Side chains at the interface of a minibinder and UPF0102 protein KDB15_02725

The target is KDB15_02725, a bacterial protein of the UPF0102 family. Its sequence is: MSVDPARSIRPVPRERPDSGGAHLALGRHGEDLAAAWYLERGYELIARNWRCPAGELDLVLRTGSTVVFCEVKTRTSERFGSPFEAVDRRRQGRLRSAALEFLRCETAGARSLRFDVAGVIGSAVEVRQDAF

The binder is a 70-residue minibinder, and its starting sequence is: SEEEWRYYAKKYLGDPAEFRREAREAVERSGISEELFDRLFRLFLQLLREGPTPPADPVDFFKEIVASLQ

Backbone model:
């Protein structure tokens, strides 16, 4: 299954093989859709899948002087509950720690910070801004 | 070090007002907005409670981040 960088599904170059390829392809597709949601609204994507010992940041975006850290949650169907249900406290802690390390290491200049959650079910994207 | 971080966590979680004052003093000439300062302060308290990272002195770390954002 290939994912077009745009929201439409089209044949694309072969994805790089990783462990759990089909699951990684689904996750990358959801991140592509979430990133597109922000780009269409004038945000700049400044980092993606950024990692440090404290954790990982799915998307880091900028709008004006605001830096946004977005966690992307992808689901194949609503049958497995809302992507916005109960946020794991441990995951929140690791995400916040990674965000602070990003800010220290990757100078972007900012006057405010925001943490969002993007829920992706199939091709549908819903973003909850300032979710935590 | 981890031992050093545990010392700071005990100190500042036991007296968050002390951390707030010391962090404020460390960045008093930065021009940082009150909103951003408060957000970072809350993030640092969470880091001290739950963070897996053994960073440097929290006040020094706070100062480094504010400098990076300017």
């Amino acid at each position: 299954m290939s994912v077009d960088p745009a929201r439409s599904i089209r044949p694309v170059p072969r994805e790089r093989p990783d462990s759990g390829g089909a699951h990684l392809a689904l996750g990358r597709h959801g991140e592509d859709l979430a990133a597109a949601w922000y780009l269409e609204r004038g945000y700049e994507l400044i980092a993606r899948n950024w990692r440090c010992p404290a954790g990982e940041l799915d998307l880091v975006l900028r709008t004006g002087s605001t830096v946004v850290f977005c966690e992307v949650k992808t689901r194949t169907s609503e049958r497995f509950g809302s992507p916005f249900e109960a946020v794991d406290r441990r995951r929140q802690g690791r995400l916040r720690s990674a965000a602070l390390e990003f800010l220290r290491c990757e100078t972007a200049g900012a006057r405010s910070l925001r943490f969002d959650v993007a829920g992706v079910i199939g091709s549908a994207v819903e973003v909850r801004q300032d979710a935590f | 070090s981890e031992e050093e971080w545990r010392y700071y966590a005990k100190k500042y979680l036991g007296d968050p007002a002390e951390f707030r004052r010391e962090a404020r003093e460390a960045v008093e000439r930065s021009g940082i907005s009150e909103e951003l300062f408060d957000r970072l302060f809350r993030l640092f308290l969470q880091l001290l409670r739950e963070g897996p990272t053994p960073p440097a002195d929290p006040v020094d770390f706070f100062k480094e981040i504010v400098a990076s954002l300017q």

The site centres on a target helix in which the nonpolar Leu100 and Leu103 lie among polar and charged residues, including Arg89, Arg96, Ser97, Glu101 and Arg104. A neighbouring strand adds Ser112, Leu113 and Phe115, and loops supply Ala54, Ala110, Arg111 and Phe132. The binder meets this surface with its third and fourth helices and the loop between them.

Every structure here is predicted, and every binding outcome is inferred from those models without any measurement. Each mutant is built on the best design so far and compared with it, beginning with the starting sequence. All mutations are in the binder.

1. What happens when Leu36 is changed to Val? The mutant comes out far behind in the prediction. Leu36, in the third helix, rests against the target's Arg111, Ser112 and Leu113, whereas with Val the binder cannot be placed reliably. Val is also nonpolar, but it is shorter and less suited to a helix, so it may fail to reach this patch.

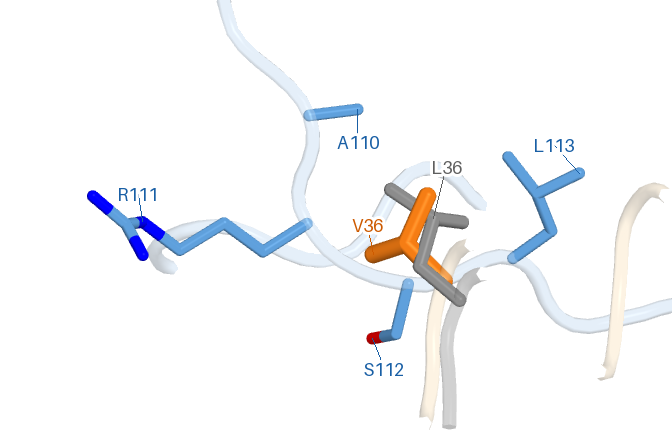
Leu36 to Val near target Arg111, Ser112 and Leu113, with the old side chain gray, the new one orange and target residues blue. These views use one predicted model apiece and draw its polar contacts as dashes; the description keeps to bonds found in a majority of the models.

2. How does the design fare with Pro52 to Ala and Glu64 to Ala? Together they are expected to hurt badly. Pro52, in the loop, touches the target's Ala54 and Ser97, and Glu64, in the fourth helix, forms a salt bridge with its Arg104. No dependable complex is modelled for the mutant. A looser loop, the missing charge or both could be responsible.

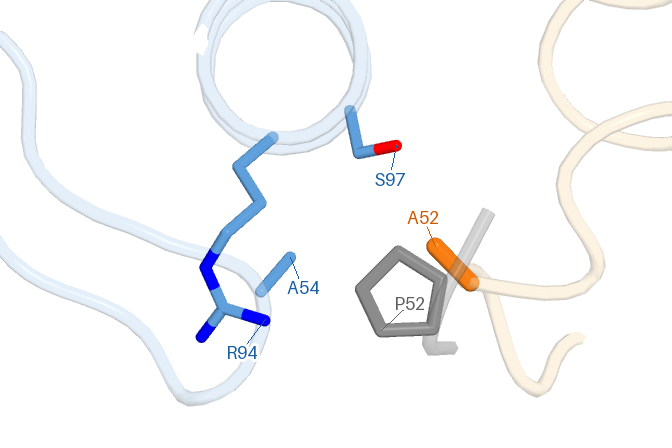
Pro52 to Ala, laid onto the earlier design's pose, with target Ala54, Arg94 and Ser97.

3. What does Ser68 to Glu do? It puts the design far behind in the prediction. Ser68, late in the fourth helix, hydrogen bonds to the backbone of the target's Leu103, and with Glu the binder's position becomes uncertain. A small hydroxyl probably suits such a close approach to the backbone better than a longer, charged group.

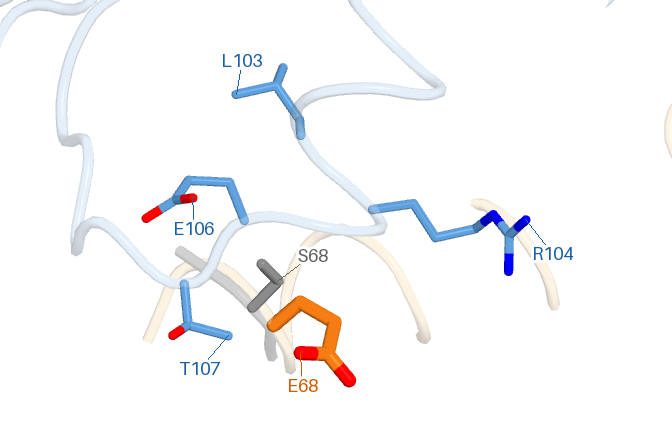
Ser68 to Glu beside target Leu103, Arg104, Glu106 and Thr107.

4. Does Ile65 to Glu help or hurt? It is expected to hurt severely. Ile65 extends from the fourth helix to the target's Leu100, Leu103 and Arg104, and the mutant has no convincing bound arrangement. Although Glu could in principle pair with the arginine, burying its charge against the leucines is likely to cost more than that returns.

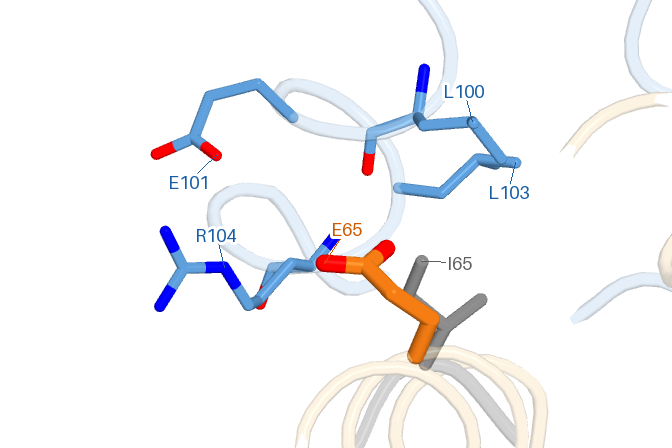
Ile65 to Glu, laid onto the earlier design's pose, with target Leu100, Leu103 and Arg104.

5. What follows from combining Gln46 to Asp with Ser68 to Thr? This pair comes out behind in the prediction. In the third helix, Asp46 turns Gln's hydrogen bond with the target's Arg96 into a salt bridge. Thr68 leans on target Arg104 but lacks Ser's bond to the Leu103 backbone. The binder's Ile65 also loses target Leu103, and its Leu69 loses a backbone hydrogen bond to target Ala110. Loosening at the end of the fourth helix may outweigh the new salt bridge, though neither mutation is tested alone.

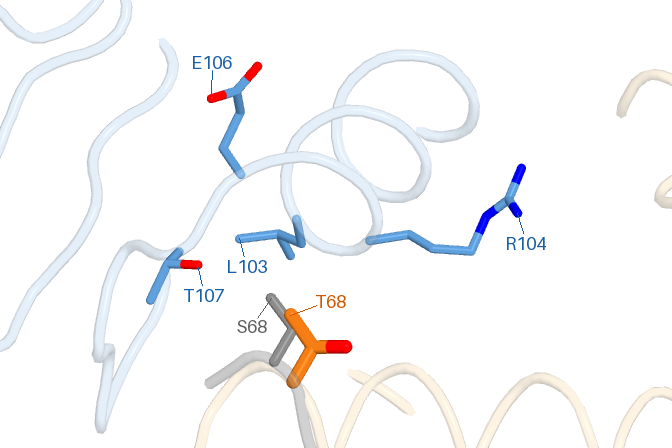
Ser68 to Thr with target Leu103, Arg104, Glu106 and Thr107.

6. How does Glu50 to Asp compare? The two designs come out about level in the prediction, and Glu50 stays. Glu lies against the target's Arg89 from the end of the third helix, while the shorter Asp forms a salt bridge with it. Either acid seems acceptable here, perhaps because water competes for such charges and leaves little net gain.

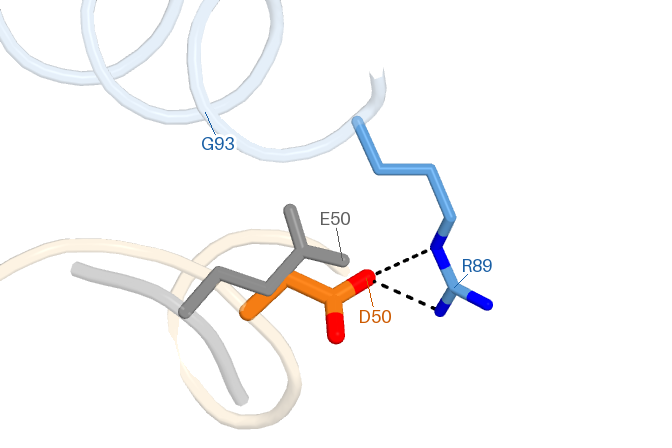
Glu50 to Asp near target Arg89 and Gly93.

7. What is the effect of Thr53 to Arg together with Phe61 to Trp? The combination is expected to hurt. Thr53, in the loop, has no lasting contact with the target, while Phe61, in the fourth helix, lies against its Leu100 and Arg104. The mutant's placement is unreliable, so contacts cannot show whether the larger ring or the extra positive charge near an arginine-rich surface is at fault.

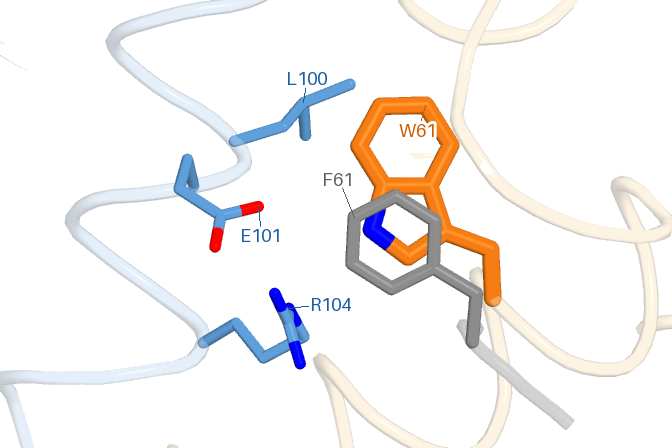
Phe61 to Trp with target Leu100, Glu101 and Arg104.

8. And Phe61 to Leu on its own? Leu comes out behind in the prediction. It keeps contact with the target's Arg104 but loses Leu100. Elsewhere, the binder's Leu47 gains target Arg96 and the Pro52 backbone bonds to target Ser97, while the binder's Arg39 loses its hydrogen bond to the backbone of target Phe132. An aromatic ring at position 61 may span this surface better than Leu can.

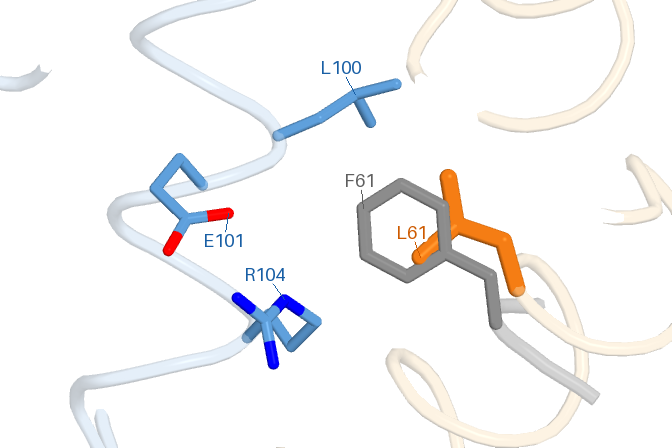
Phe61 to Leu with target Leu100, Glu101 and Arg104.

9. Where do Gln46 to Leu and Glu64 to Arg leave the design? They leave it far behind in the prediction. Leu cannot make Gln46's hydrogen bond to the target's Arg96, and Arg64 puts a positive charge where Glu paired with target Arg104. No trustworthy complex emerges. Repulsion is a plausible cause, and both mutants lacking Glu64 fare very poorly, but each carries another mutation.

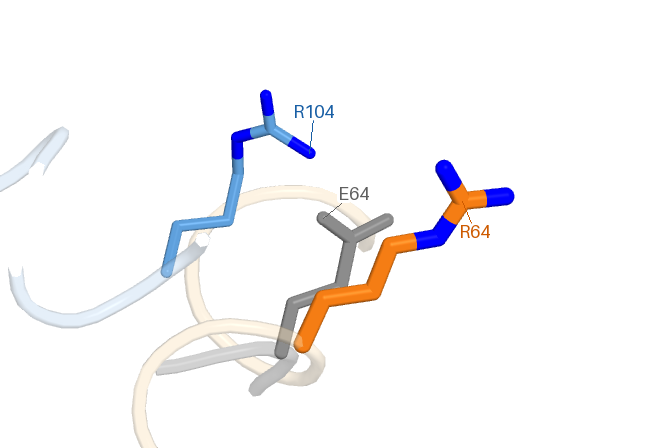
Glu64 to Arg beside target Arg104.

10. What happens with Phe44 to Met? The mutant comes out ahead in the prediction and becomes the best design so far. Phe44, in the third helix, sits against the target's Leu100, which Met only grazes. The contacts therefore do not explain the gain. Possibly the slimmer, flexible side chain lets its neighbours settle more comfortably. Met44 is carried forward.

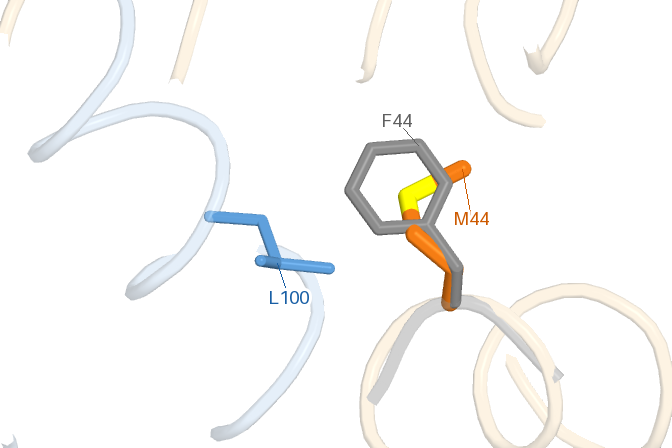
Phe44 to Met beside target Leu100.

11. How do Arg39 to Leu and Leu69 to Glu affect the Met44 design? They are expected to hurt a great deal. Arg39 touches the target's Phe115 and hydrogen bonds to its Phe132 backbone, whereas Leu39 meets target Ser112 and Leu113. Glu69 keeps neither Leu's packing nor its backbone bond with target Ala110. The binder shifts, and its Leu40, Leu43 and Pro52 lose target Leu113, Phe115 and Ala54, respectively. Either original residue, or both, may help hold the helices in register.

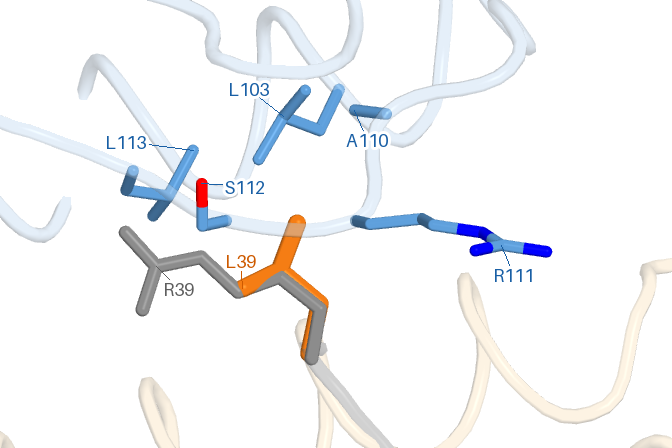
Arg39 to Leu, with the old binder laid onto the new pose, near target Ala110, Arg111, Ser112 and Leu113.

12. What about Ser68 to Tyr? In the prediction it falls far behind. In the best design so far, Ser68 hydrogen bonds to the target backbone at Leu103 and Glu106 and touches Arg104. With Tyr, the binder finds no well-defined position. Tyr keeps a hydroxyl but holds it beyond a large ring, probably too far out to make the same bonds.

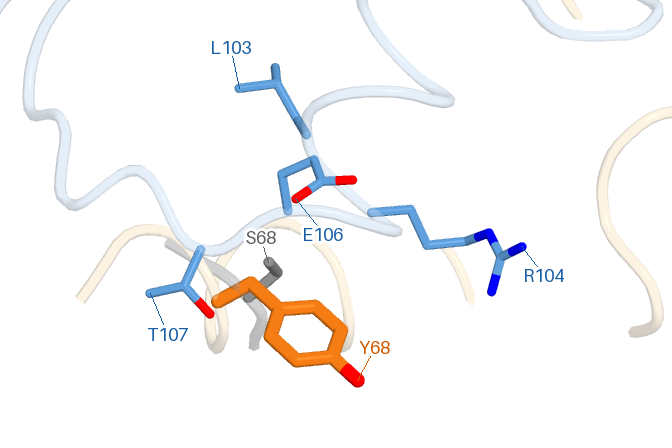
Ser68 to Tyr with target Leu103, Arg104, Glu106 and Thr107.

13. What comes of pairing Leu47 to Tyr with Phe61 to Tyr? The pair is expected to help, and both join Met44 in the best design so far. Tyr47, in the third helix, covers the target's Ser97 and Leu100 as Leu did. Tyr61 stays against target Arg104 and exchanges the Leu100 contact for a hydrogen bond to Glu101. The binder's Arg39 also gains a bond to the backbone of target Leu113. A hydroxyl reaching Glu101 is an appealing explanation, but the credit belongs to the pair.

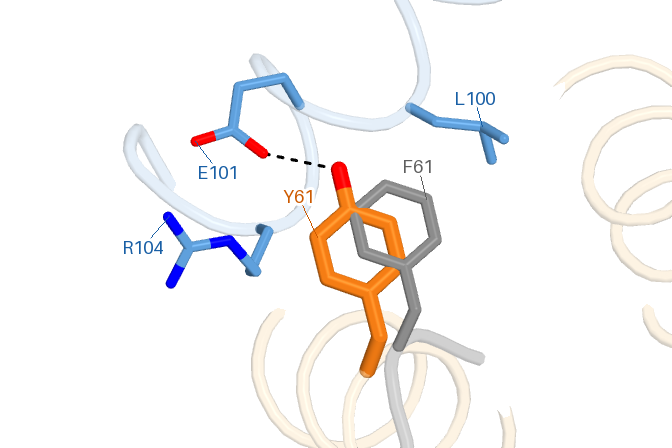
Phe61 to Tyr with target Leu100, Glu101 and Arg104.

14. How does the design respond to Tyr47 to Val? It comes out ahead in the prediction, so Val47 is carried forward with Met44 and Tyr61. Val keeps the contacts with the target's Ser97 and Leu100 and adds Arg96. That arginine also gains a hydrogen bond from the binder's Gln46 and a salt bridge from its Glu50, which now touches target Arg89 too. The binder's Arg39 gives up its bond to target Leu113. A compact side chain may leave room for polar partners to gather around Arg96.

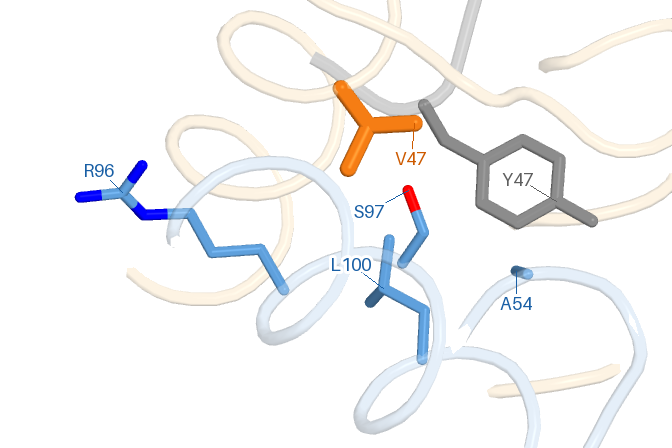
Tyr47 to Val among target Ala54, Arg96, Ser97 and Leu100.

15. What does Pro52 to Leu bring? It is expected to make little difference, and Pro52 is retained. Pro touches the target's Ala54, Arg94 and Ser97, and its backbone bonds to Ser97. Leu instead lies against target Gly93 and Arg94, while the binder's Met44 gains target Leu100 and its Glu50 gains Gly93. The new contacts seem to compensate for those lost.

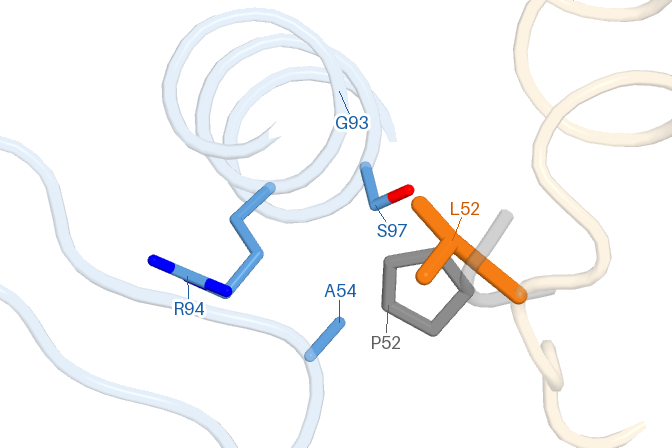
Pro52 to Leu with target Ala54, Gly93, Arg94 and Ser97.

16. Does Ile65 to Lys move the design ahead or behind? It drops far behind in the prediction. Ile65 nestles among the target's Leu100, Leu103 and Arg104, and no reliable complex is modelled with Lys. Since Glu also does very poorly here, the likely problem is a charge of either sign on this largely nonpolar patch.

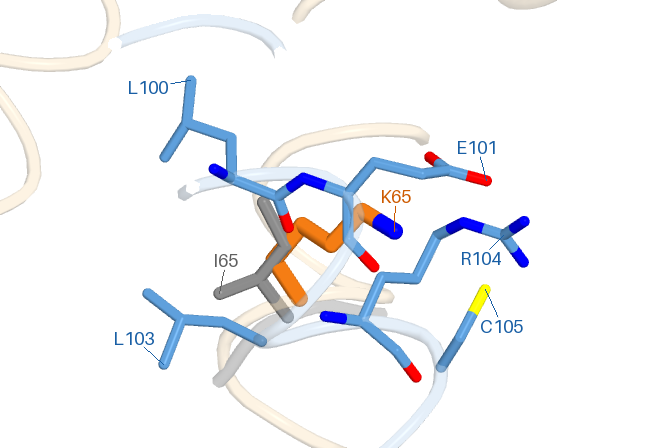
Ile65 to Lys, laid onto the earlier design's pose, with target Leu100, Glu101, Leu103 and Arg104.

17. How does Leu36 to Gln fare? This mutation is expected to hurt. Leu36 contacts the target's Arg111 and Leu113. Gln keeps Arg111 and hydrogen bonds to the backbone of target Ala110, but loses Leu113, and the polar bond apparently does not repay that loss. Taken with the Val mutant, this suggests that position 36 needs both reach and nonpolar character.

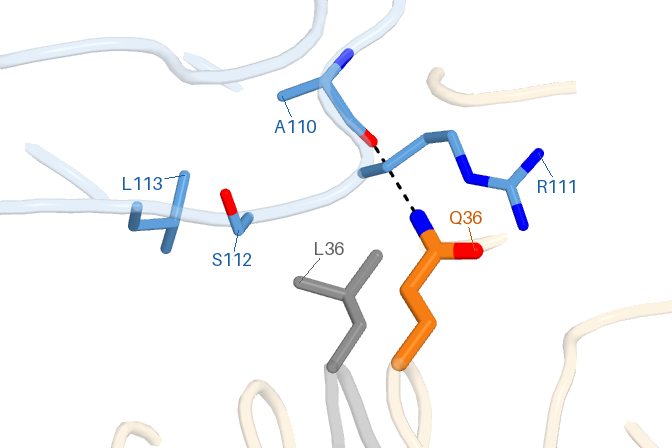
Leu36 to Gln near target Ala110, Arg111, Ser112 and Leu113.

18. What results from Arg39 to Lys plus Tyr61 to Trp? The mutant comes out behind in the prediction. Lys39 only brushes the target's Ser112 and Leu113, giving up Arg's contacts with Phe115 and the Phe132 backbone. Trp61 touches target Leu100 and Arg104 and still hydrogen bonds to Glu101, but lacks Tyr's bond to that residue's backbone. The binder's Pro52 also stops resting against target Ser97. Preserving charge and aromatic character does not preserve the hydrogen bonds, though the cost cannot be assigned to either mutation.

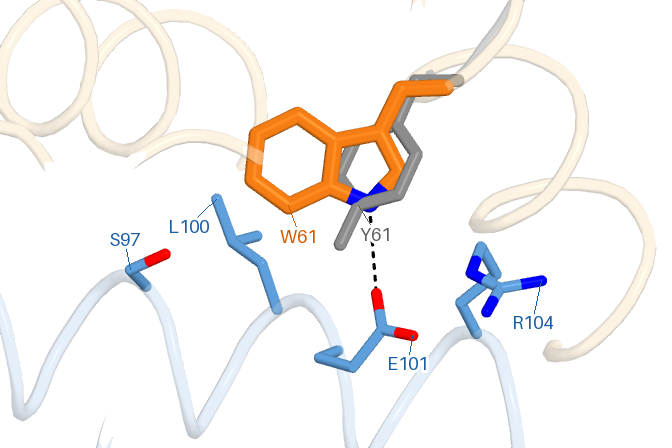
Tyr61 to Trp with target Ser97, Leu100, Glu101 and Arg104.

19. What happens when Leu43 is changed to Arg? It is expected to hurt greatly. Leu43, in the middle of the third helix, fits among the target's Arg96, Leu100 and Phe115, and the mutant cannot be placed with any certainty. Arg would probably bury a charge against nonpolar side chains while also repelling Arg96.

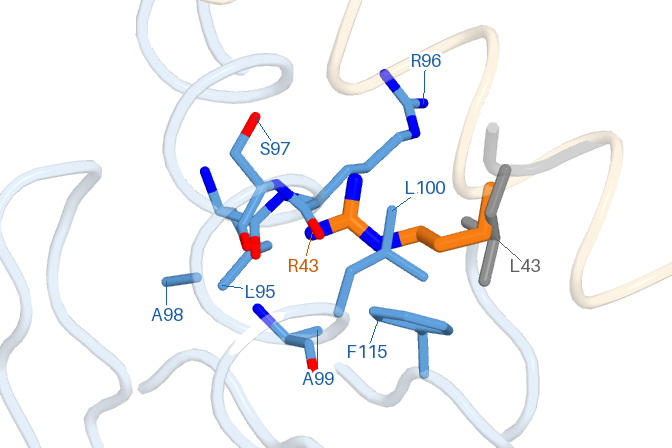
Leu43 to Arg, laid onto the earlier design's pose, with target Arg96, Leu100 and Phe115.

The best design overall is mutant 14, which differs from the start by Phe44 to Met, Leu47 to Val and Phe61 to Tyr. It comes out far ahead of the starting design in the prediction, and its interface is modelled with confidence. Its sequence is: SEEEWRYYAKKYLGDPAEFRREAREAVERSGISEELFDRLFRLMLQVLREGPTPPADPVDYFKEIVASLQ

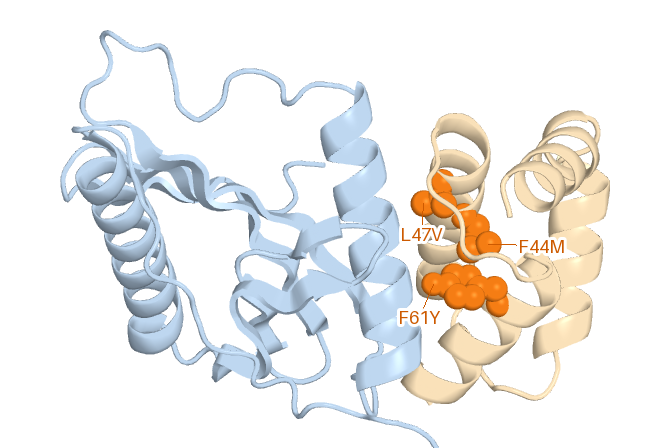
The whole final complex, with the target pale blue, the binder pale orange and the changed side chains Met44, Val47 and Tyr61 as orange spheres.

Against this target, the predictions favor a nonpolar centre, with binder Leu43 against target Leu100 and Phe115, Ile65 against target Leu100 and Leu103, and Leu36 against target Leu113. Beside that centre they prefer Met to Phe at binder position 44 and the compact Val to Tyr at 47. At 61 they favor an aromatic ring, with Tyr able to reach target Glu101, although its advantage appears only in a paired mutation.

Around the centre, the favored design has polar groups matched to their partners. Binder Arg39 and the small Ser68 bond to the target backbone at Phe132 and Leu103, Gln46 and Glu50 meet target Arg96, and Glu64 pairs with target Arg104. Support for Arg39, Gln46 and Glu64 comes only from double mutants. There is some freedom at 50, which accepts Asp, and at 52, which accepts Leu. The predictions argue against a charge at 43 or 65, a shorter or polar residue at 36 and a larger one at 68, and, less certainly, against a positive charge at 64 facing the target's Arg104.